# Designing a nanobody against a pyrophosphokinase helix

A tryptophan, with the largest side chain a protein offers, sits among histidines on a helix of the target, 2-amino-4-hydroxy-6-hydroxymethyldihydropteridine pyrophosphokinase from a Planctomycetota bacterium. The binder is a nanobody, numbered sequentially along its chain rather than by an antibody scheme. Every structure and outcome here is computed, and none is measured.

Target sequence: MEYLIAIGSNVGDRAEYLRRAAQALPAELQLRRQAHLFPYPAVGGPRLNPPFLNSAWLLESAYGPHHLLWHLLAIEHRLGRVRTQADGPRTIDLDLILAGDGKVLKNAFLELPHPRLSERAFVLEPAAQIAGDWRHPLCGRTVAELAKALKESQ

Starting nanobody: QVQLQESGGGLVQAGGSLRLSCAASGRTISNAPVAWFRQTPGKEREFVAAIIGSGGRTLYADSVKGRLTISRGNAKNTVSLQMNVLKPDDTAVYYCAAELENGPGLETYWGQGTQVTVSS

The tryptophan is the target's Trp70. Each step makes one mutation in the nanobody and compares the result with the running best, initially the starting design.

## Threonine 108 to lysine

Thr108, in CDR3, rests against the target's Trp70. Is the lysine variant a tighter or a looser binder?

Looser, by prediction. The variant cannot be placed reliably on the target, so its contacts are unknown. A long, charged side chain may fit poorly beside the tryptophan ring. Thr108 stays.

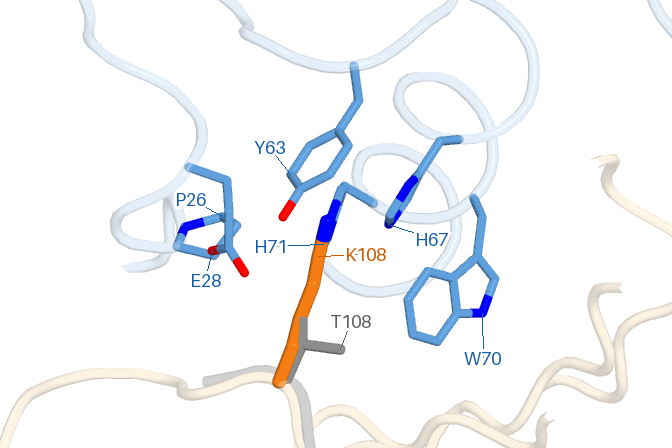
Threonine 108 to lysine, overlaid on the earlier pose near the target's His67, Trp70 and His71, with the old side chain gray, the new one orange and target residues blue. Only one of the repeated predictions is pictured each time, with dashes for its possible hydrogen bonds; the discussion ignores those that don't recur across predictions.

## Proline 33 to glycine

Pro33, in CDR1, lies against the target's Ala74 and His77. Is glycine better, worse or the same?

Worse, in the model, and no dependable complex emerges. Glycine removes a nonpolar ring and frees the backbone, either of which could loosen this contact. Pro33 stays.

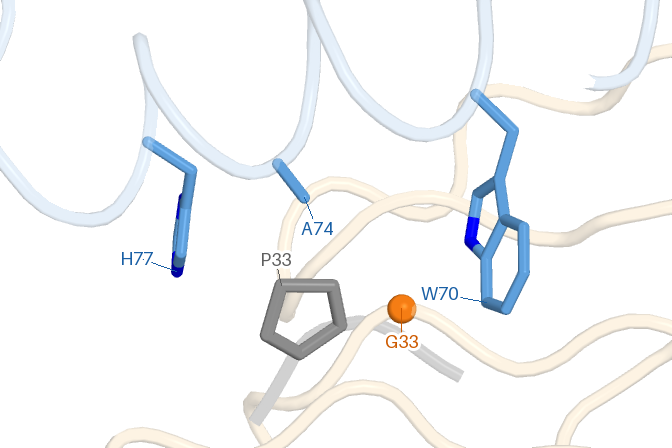
Proline 33 to glycine, with the target's Trp70, Ala74 and His77.

## Leucine 59 to threonine

Leu59, in CDR2, meets the target's Leu69, Leu73 and Phe109. Should we worry about swapping it for threonine?

Yes, binding is predicted to worsen greatly, and the pose becomes uncertain. Threonine probably brings an unsatisfied hydroxyl into this oily patch. Leu59 stays.

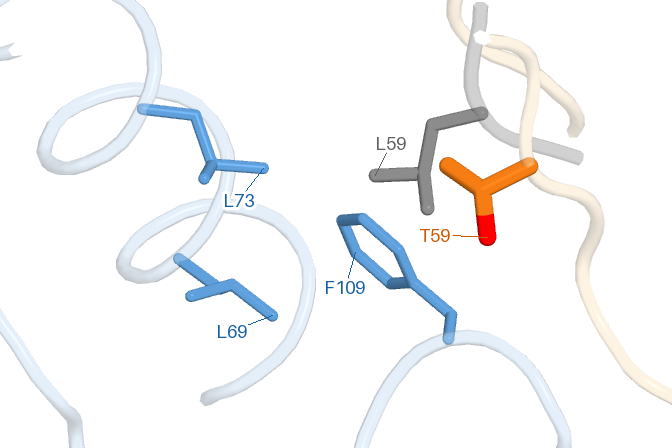
Leucine 59 to threonine, with the target's Leu69, Leu73 and Phe109.

## Alanine 97 to phenylalanine

Ala97, at the base of CDR3, touches the target's Trp70. Which way does phenylalanine move binding?

Sharply downward, in the prediction, with no trustworthy placement. Aromatic rings can stack, but the tryptophan seems already to fill the space that a small alanine leaves. Ala97 stays.

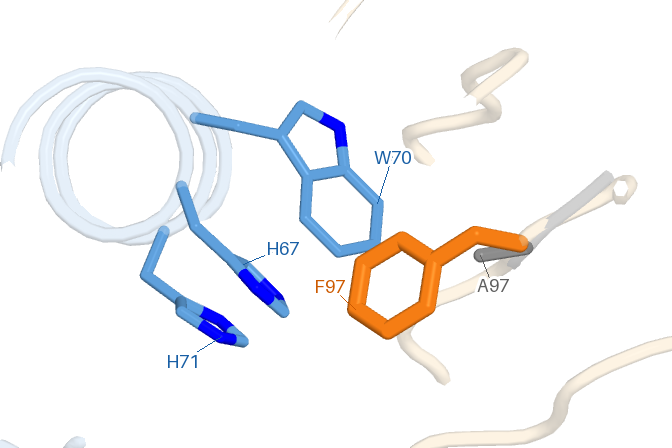
Alanine 97 to phenylalanine, overlaid on the earlier pose by the target's His67, Trp70 and His71.

## Asparagine 31 to aspartate

Asn31, in CDR1, hydrogen-bonds through its backbone to the target's His77. Would aspartate make the binder better?

Probably, yes: predicted binding improves. Asp31 keeps the backbone bond and adds a side-chain hydrogen bond to the same histidine. A carboxylate is a good acceptor, which may explain the gain. This variant becomes the running best.

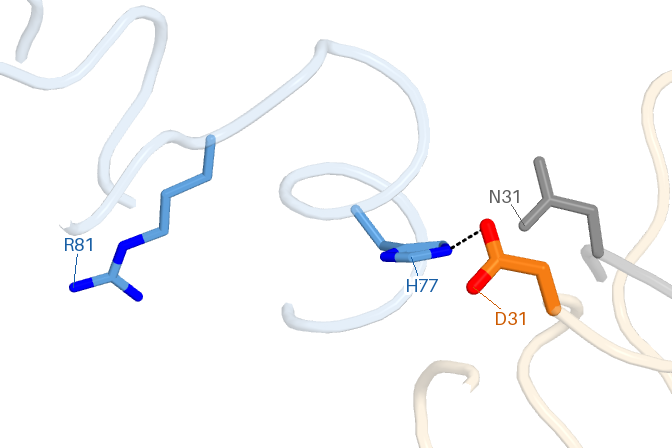
Asparagine 31 to aspartate, with the target's His77 and Arg81.

## Glutamate 99 to tryptophan

Glu99, in CDR3, lies against the target's Trp70 and Ala74 and hydrogen-bonds to its His71. True or false: tryptophan here would favor binding?

False; it is predicted to disfavor binding strongly, and the complex loses any reliable pose. The rigid double ring is probably too bulky for a position so close to the helix. Glu99 stays.

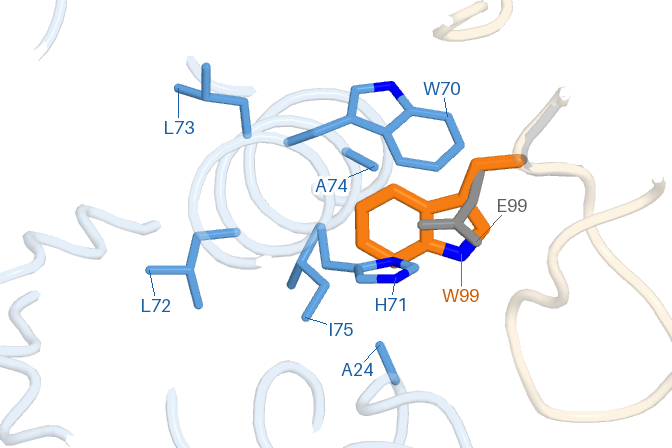
Glutamate 99 to tryptophan, overlaid on the earlier pose by the target's Trp70, His71 and Ala74.

## Glycine 53 to aspartate

Gly53, in CDR2, only grazes the target's His77. Does aspartate give a tighter or a looser binder?

A looser one, as modelled. Asp53 still just brushes His77, so the contacts do not explain the loss. The loop may need the backbone freedom of glycine. Gly53 stays.

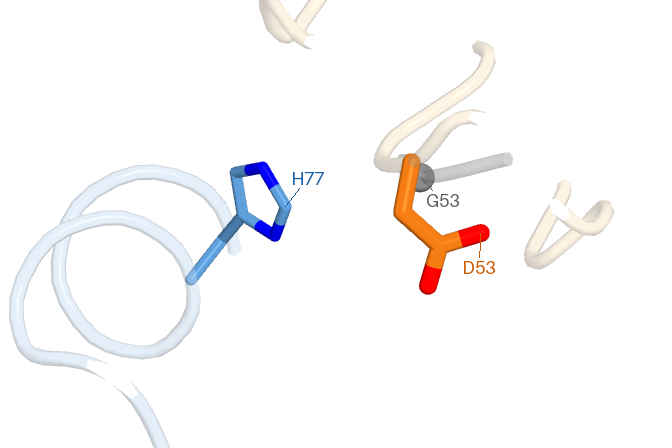
Glycine 53 to aspartate, with the target's His77.

## Leucine 59 to methionine

Leu59 covers the target's Leu69, Leu73 and Phe109. Is methionine better, worse or the same?

About the same, by prediction. Met59 reaches all three residues, suggesting that one flexible nonpolar chain can stand in for another here. With no clear gain, Leu59 stays.

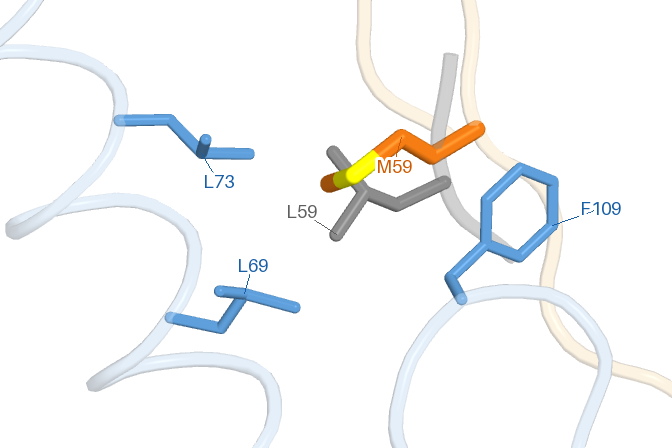
Leucine 59 to methionine, with the target's Leu69, Leu73 and Phe109.

## Alanine 97 to phenylalanine, alongside Asp31

Ala97 still sits against the target's Trp70, now in a nanobody carrying Asp31. Is phenylalanine a cause for concern here?

Yes, predicted binding again falls steeply, without a credible pose. The change in CDR1 apparently does nothing to relieve the likely crowding. Ala97 stays.

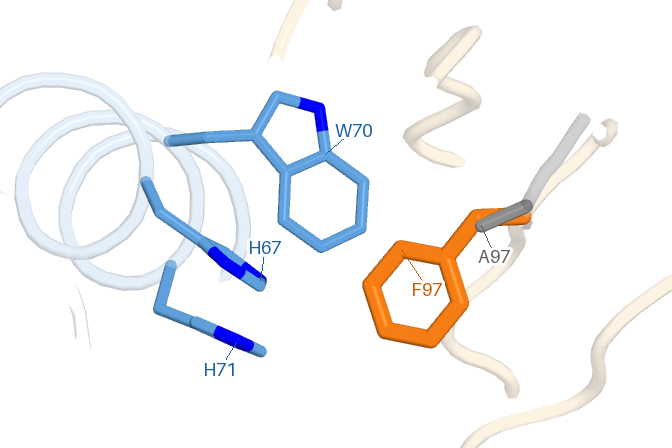
Alanine 97 to phenylalanine, with the target's His67, Trp70 and His71.

## Leucine 106 to tryptophan

Leu106, in CDR3, nestles against the target's Ala74, Ile75 and Arg78. In which direction does tryptophan shift binding?

Far downward, according to the model, which finds no convincing arrangement. Tryptophan offers more nonpolar surface, but this nook may be too small to take it. Leu106 stays.

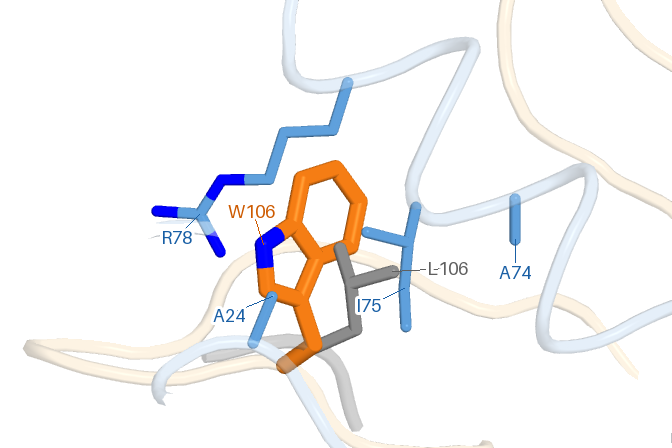
Leucine 106 to tryptophan, overlaid on the earlier pose by the target's Ala24, Ala74, Ile75 and Arg78.

## Leucine 106 to phenylalanine

Would phenylalanine improve on Leu106 against the target's Ala74, Ile75 and Arg78?

Probably not; it looks much worse in the prediction, and its placement is unreliable. Even a single flat ring seems unable to replace the branched tip of leucine. Leu106 stays.

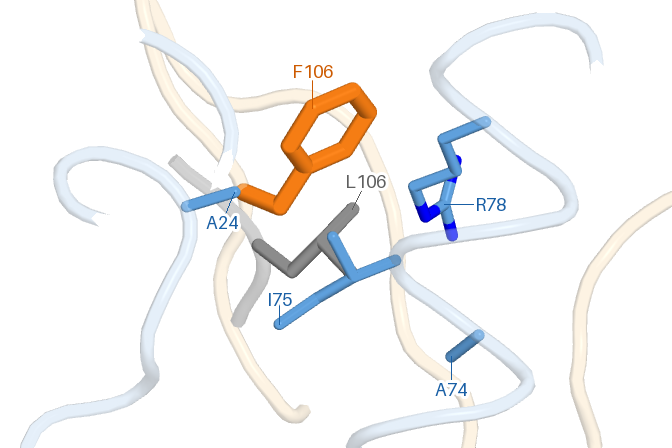
Leucine 106 to phenylalanine, with the target's Ala24, Ala74, Ile75 and Arg78.

## Leucine 106 to tyrosine

True or false: replacing Leu106 with tyrosine, against the same three target residues, would favor binding?

False; computed binding is far poorer, again with no settled pose. All three aromatics fare badly, with or without a polar group, which points to size and shape as the cause. Leu106 stays.

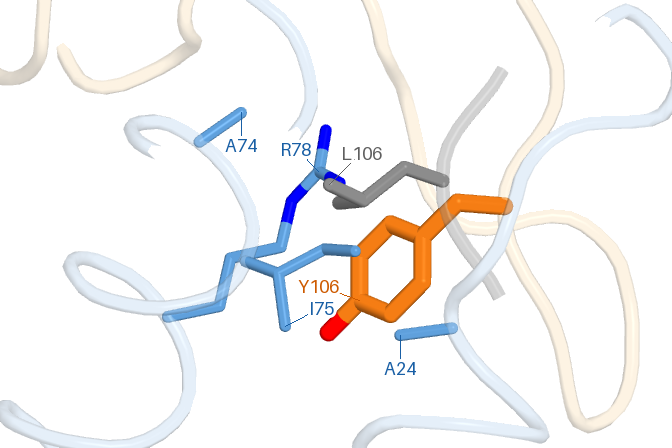
Leucine 106 to tyrosine, with the target's Ala24, Ala74, Ile75 and Arg78.

## Alanine 35 to glutamate

Ala35, at the end of CDR1, is another neighbor of the target's Trp70. Does glutamate tighten or loosen binding?

It is predicted to loosen it greatly, leaving the pose in doubt. Glutamate probably both crowds the ring and buries a charge, though this step cannot separate the two effects. Ala35 stays.

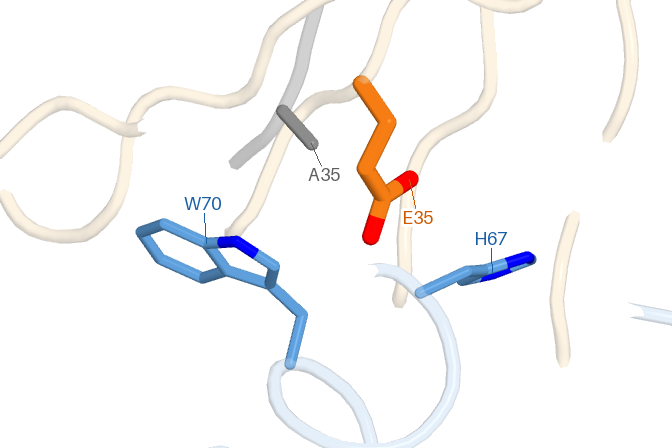
Alanine 35 to glutamate, with the target's His67 and Trp70.

## Arginine 57 to isoleucine

Arg57, in CDR2, lightly touches the target's Leu73 and Glu76. Is isoleucine better, worse or the same?

Worse, as computed. Ile57 gives up those contacts and merely skims the target's Arg83, while the nanobody's Glu99 now also leans on the target's His71. Losing a positive charge near Glu76 may matter, but such faint contacts make this tentative. Arg57 stays.

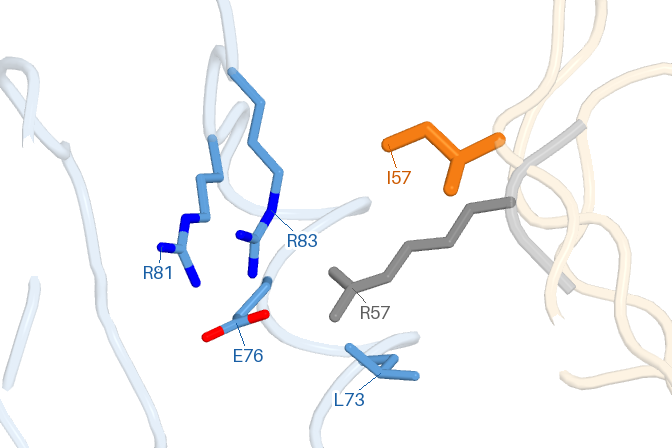
Arginine 57 to isoleucine, with the target's Leu73, Glu76, Arg81 and Arg83.

## Leucine 59 to valine

Leu59 spans the target's Leu69, Leu73 and Phe109. Should we worry about valine in its place?

No, it seems to leave predicted binding about where it was, although Val59 keeps only the contact with Phe109. Valine is shaped much like threonine, so the earlier loss probably reflects polarity more than shortness. Leu59 stays.

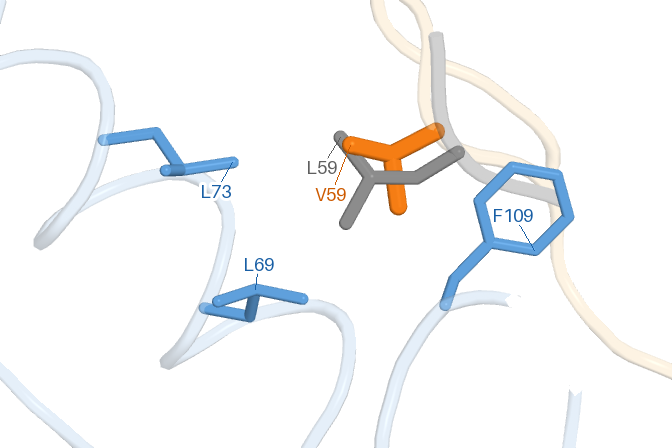
Leucine 59 to valine, with the target's Leu69, Leu73 and Phe109.

## Glutamate 99 to isoleucine

Glu99 contacts the target's Trp70 and Ala74, with a hydrogen bond to its His71. Which way does isoleucine take binding?

Strongly upward, in the prediction. Ile99 loses the hydrogen bond but fits against all three residues, while the nanobody's Thr108 loses its contact with Trp70. A compact nonpolar group likely avoids both the cost of burying a charge and the bulk of tryptophan. This variant, with Asp31 and Ile99, becomes the running best.

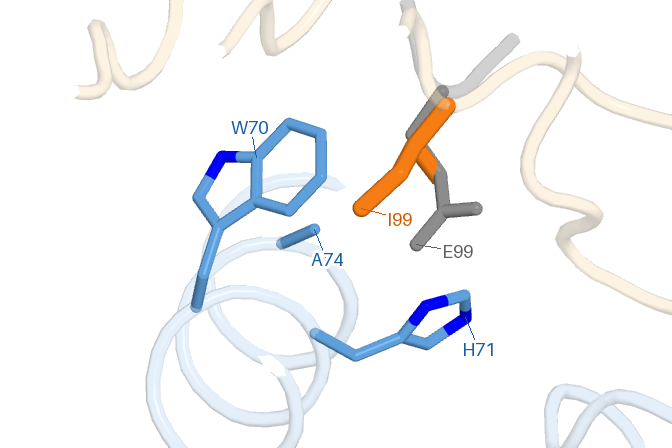
Glutamate 99 to isoleucine, with the target's Trp70, His71 and Ala74.

## Glycine 105 to arginine

Gly105, in CDR3, brushes the target's Gln23 and Ala24. Would arginine make the binder better?

Probably, yes; modelled binding improves. Arg105 keeps those light contacts and extends along the target's Leu25, Pro26 and Ala27. The broader coverage may help, but it is too slight to explain the gain with certainty. Arg105 joins the running best.

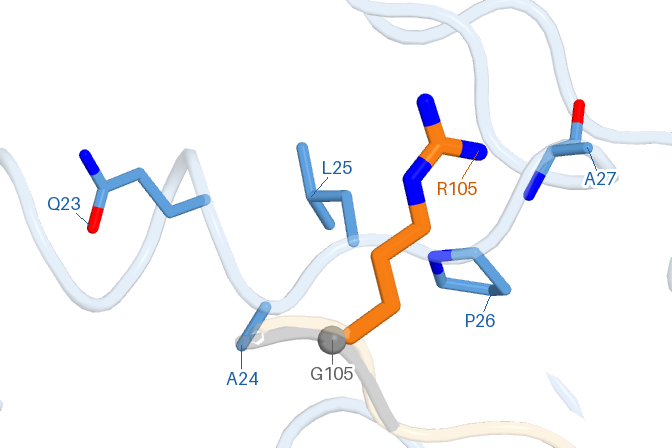
Glycine 105 to arginine, with the target's Gln23 through Ala27.

## Proline 104 to glycine

Pro104, in CDR3, makes glancing contact with the target's Gln23 and Ala24. True or false: glycine would favor binding?

False; predicted binding is essentially unaffected. Gly104 grazes the same two residues, so the proline ring seems to contribute little at this edge. Pro104 stays.

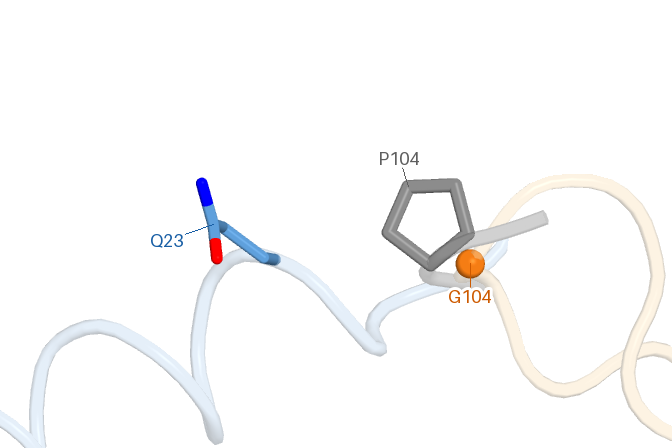
Proline 104 to glycine, with the target's Gln23.

## The best design

The overall best carries three mutations: asparagine 31 to aspartate, glutamate 99 to isoleucine and glycine 105 to arginine. It is predicted to bind far better than the start, with a confidently modelled interface.

Final nanobody: QVQLQESGGGLVQAGGSLRLSCAASGRTISDAPVAWFRQTPGKEREFVAAIIGSGGRTLYADSVKGRLTISRGNAKNTVSLQMNVLKPDDTAVYYCAAILENGPRLETYWGQGTQVTVSS

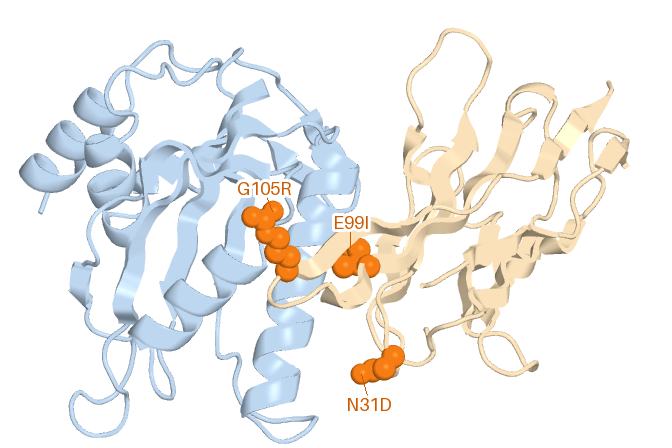
The whole final complex, with the target pale blue, the binder pale orange and the side chains that differ from the start as orange spheres.

## What this target wants from a binder

The predictions favor a close, nonpolar fit around the target's Trp70, supplied by the nanobody's Pro33, Ala35, Phe37, Ala50, Ala97 and Ile99. Small residues suit positions 35 and 97, and the largest gain comes from a medium, branched one at 99.

On either side, the model prefers leucine at nanobody position 106, against the target's Ala74, Ile75 and Arg78, and accepts leucine, methionine or valine at 59, against its Phe109. The nanobody's Glu101 forms a salt bridge with the target's Arg78, and its Thr108 ends up hydrogen-bonding to the target's His67 and His71.

Charge is best placed at the nanobody's rim, as with Arg57, Arg105 and Asp31, though Asp31's bonds to the target's His77 do not show in the final model. The predictions argue against aromatics at nanobody positions 97, 99 and 106, charged residues at 35, 99 and 108, threonine at 59, glycine at 33 and aspartate at 53.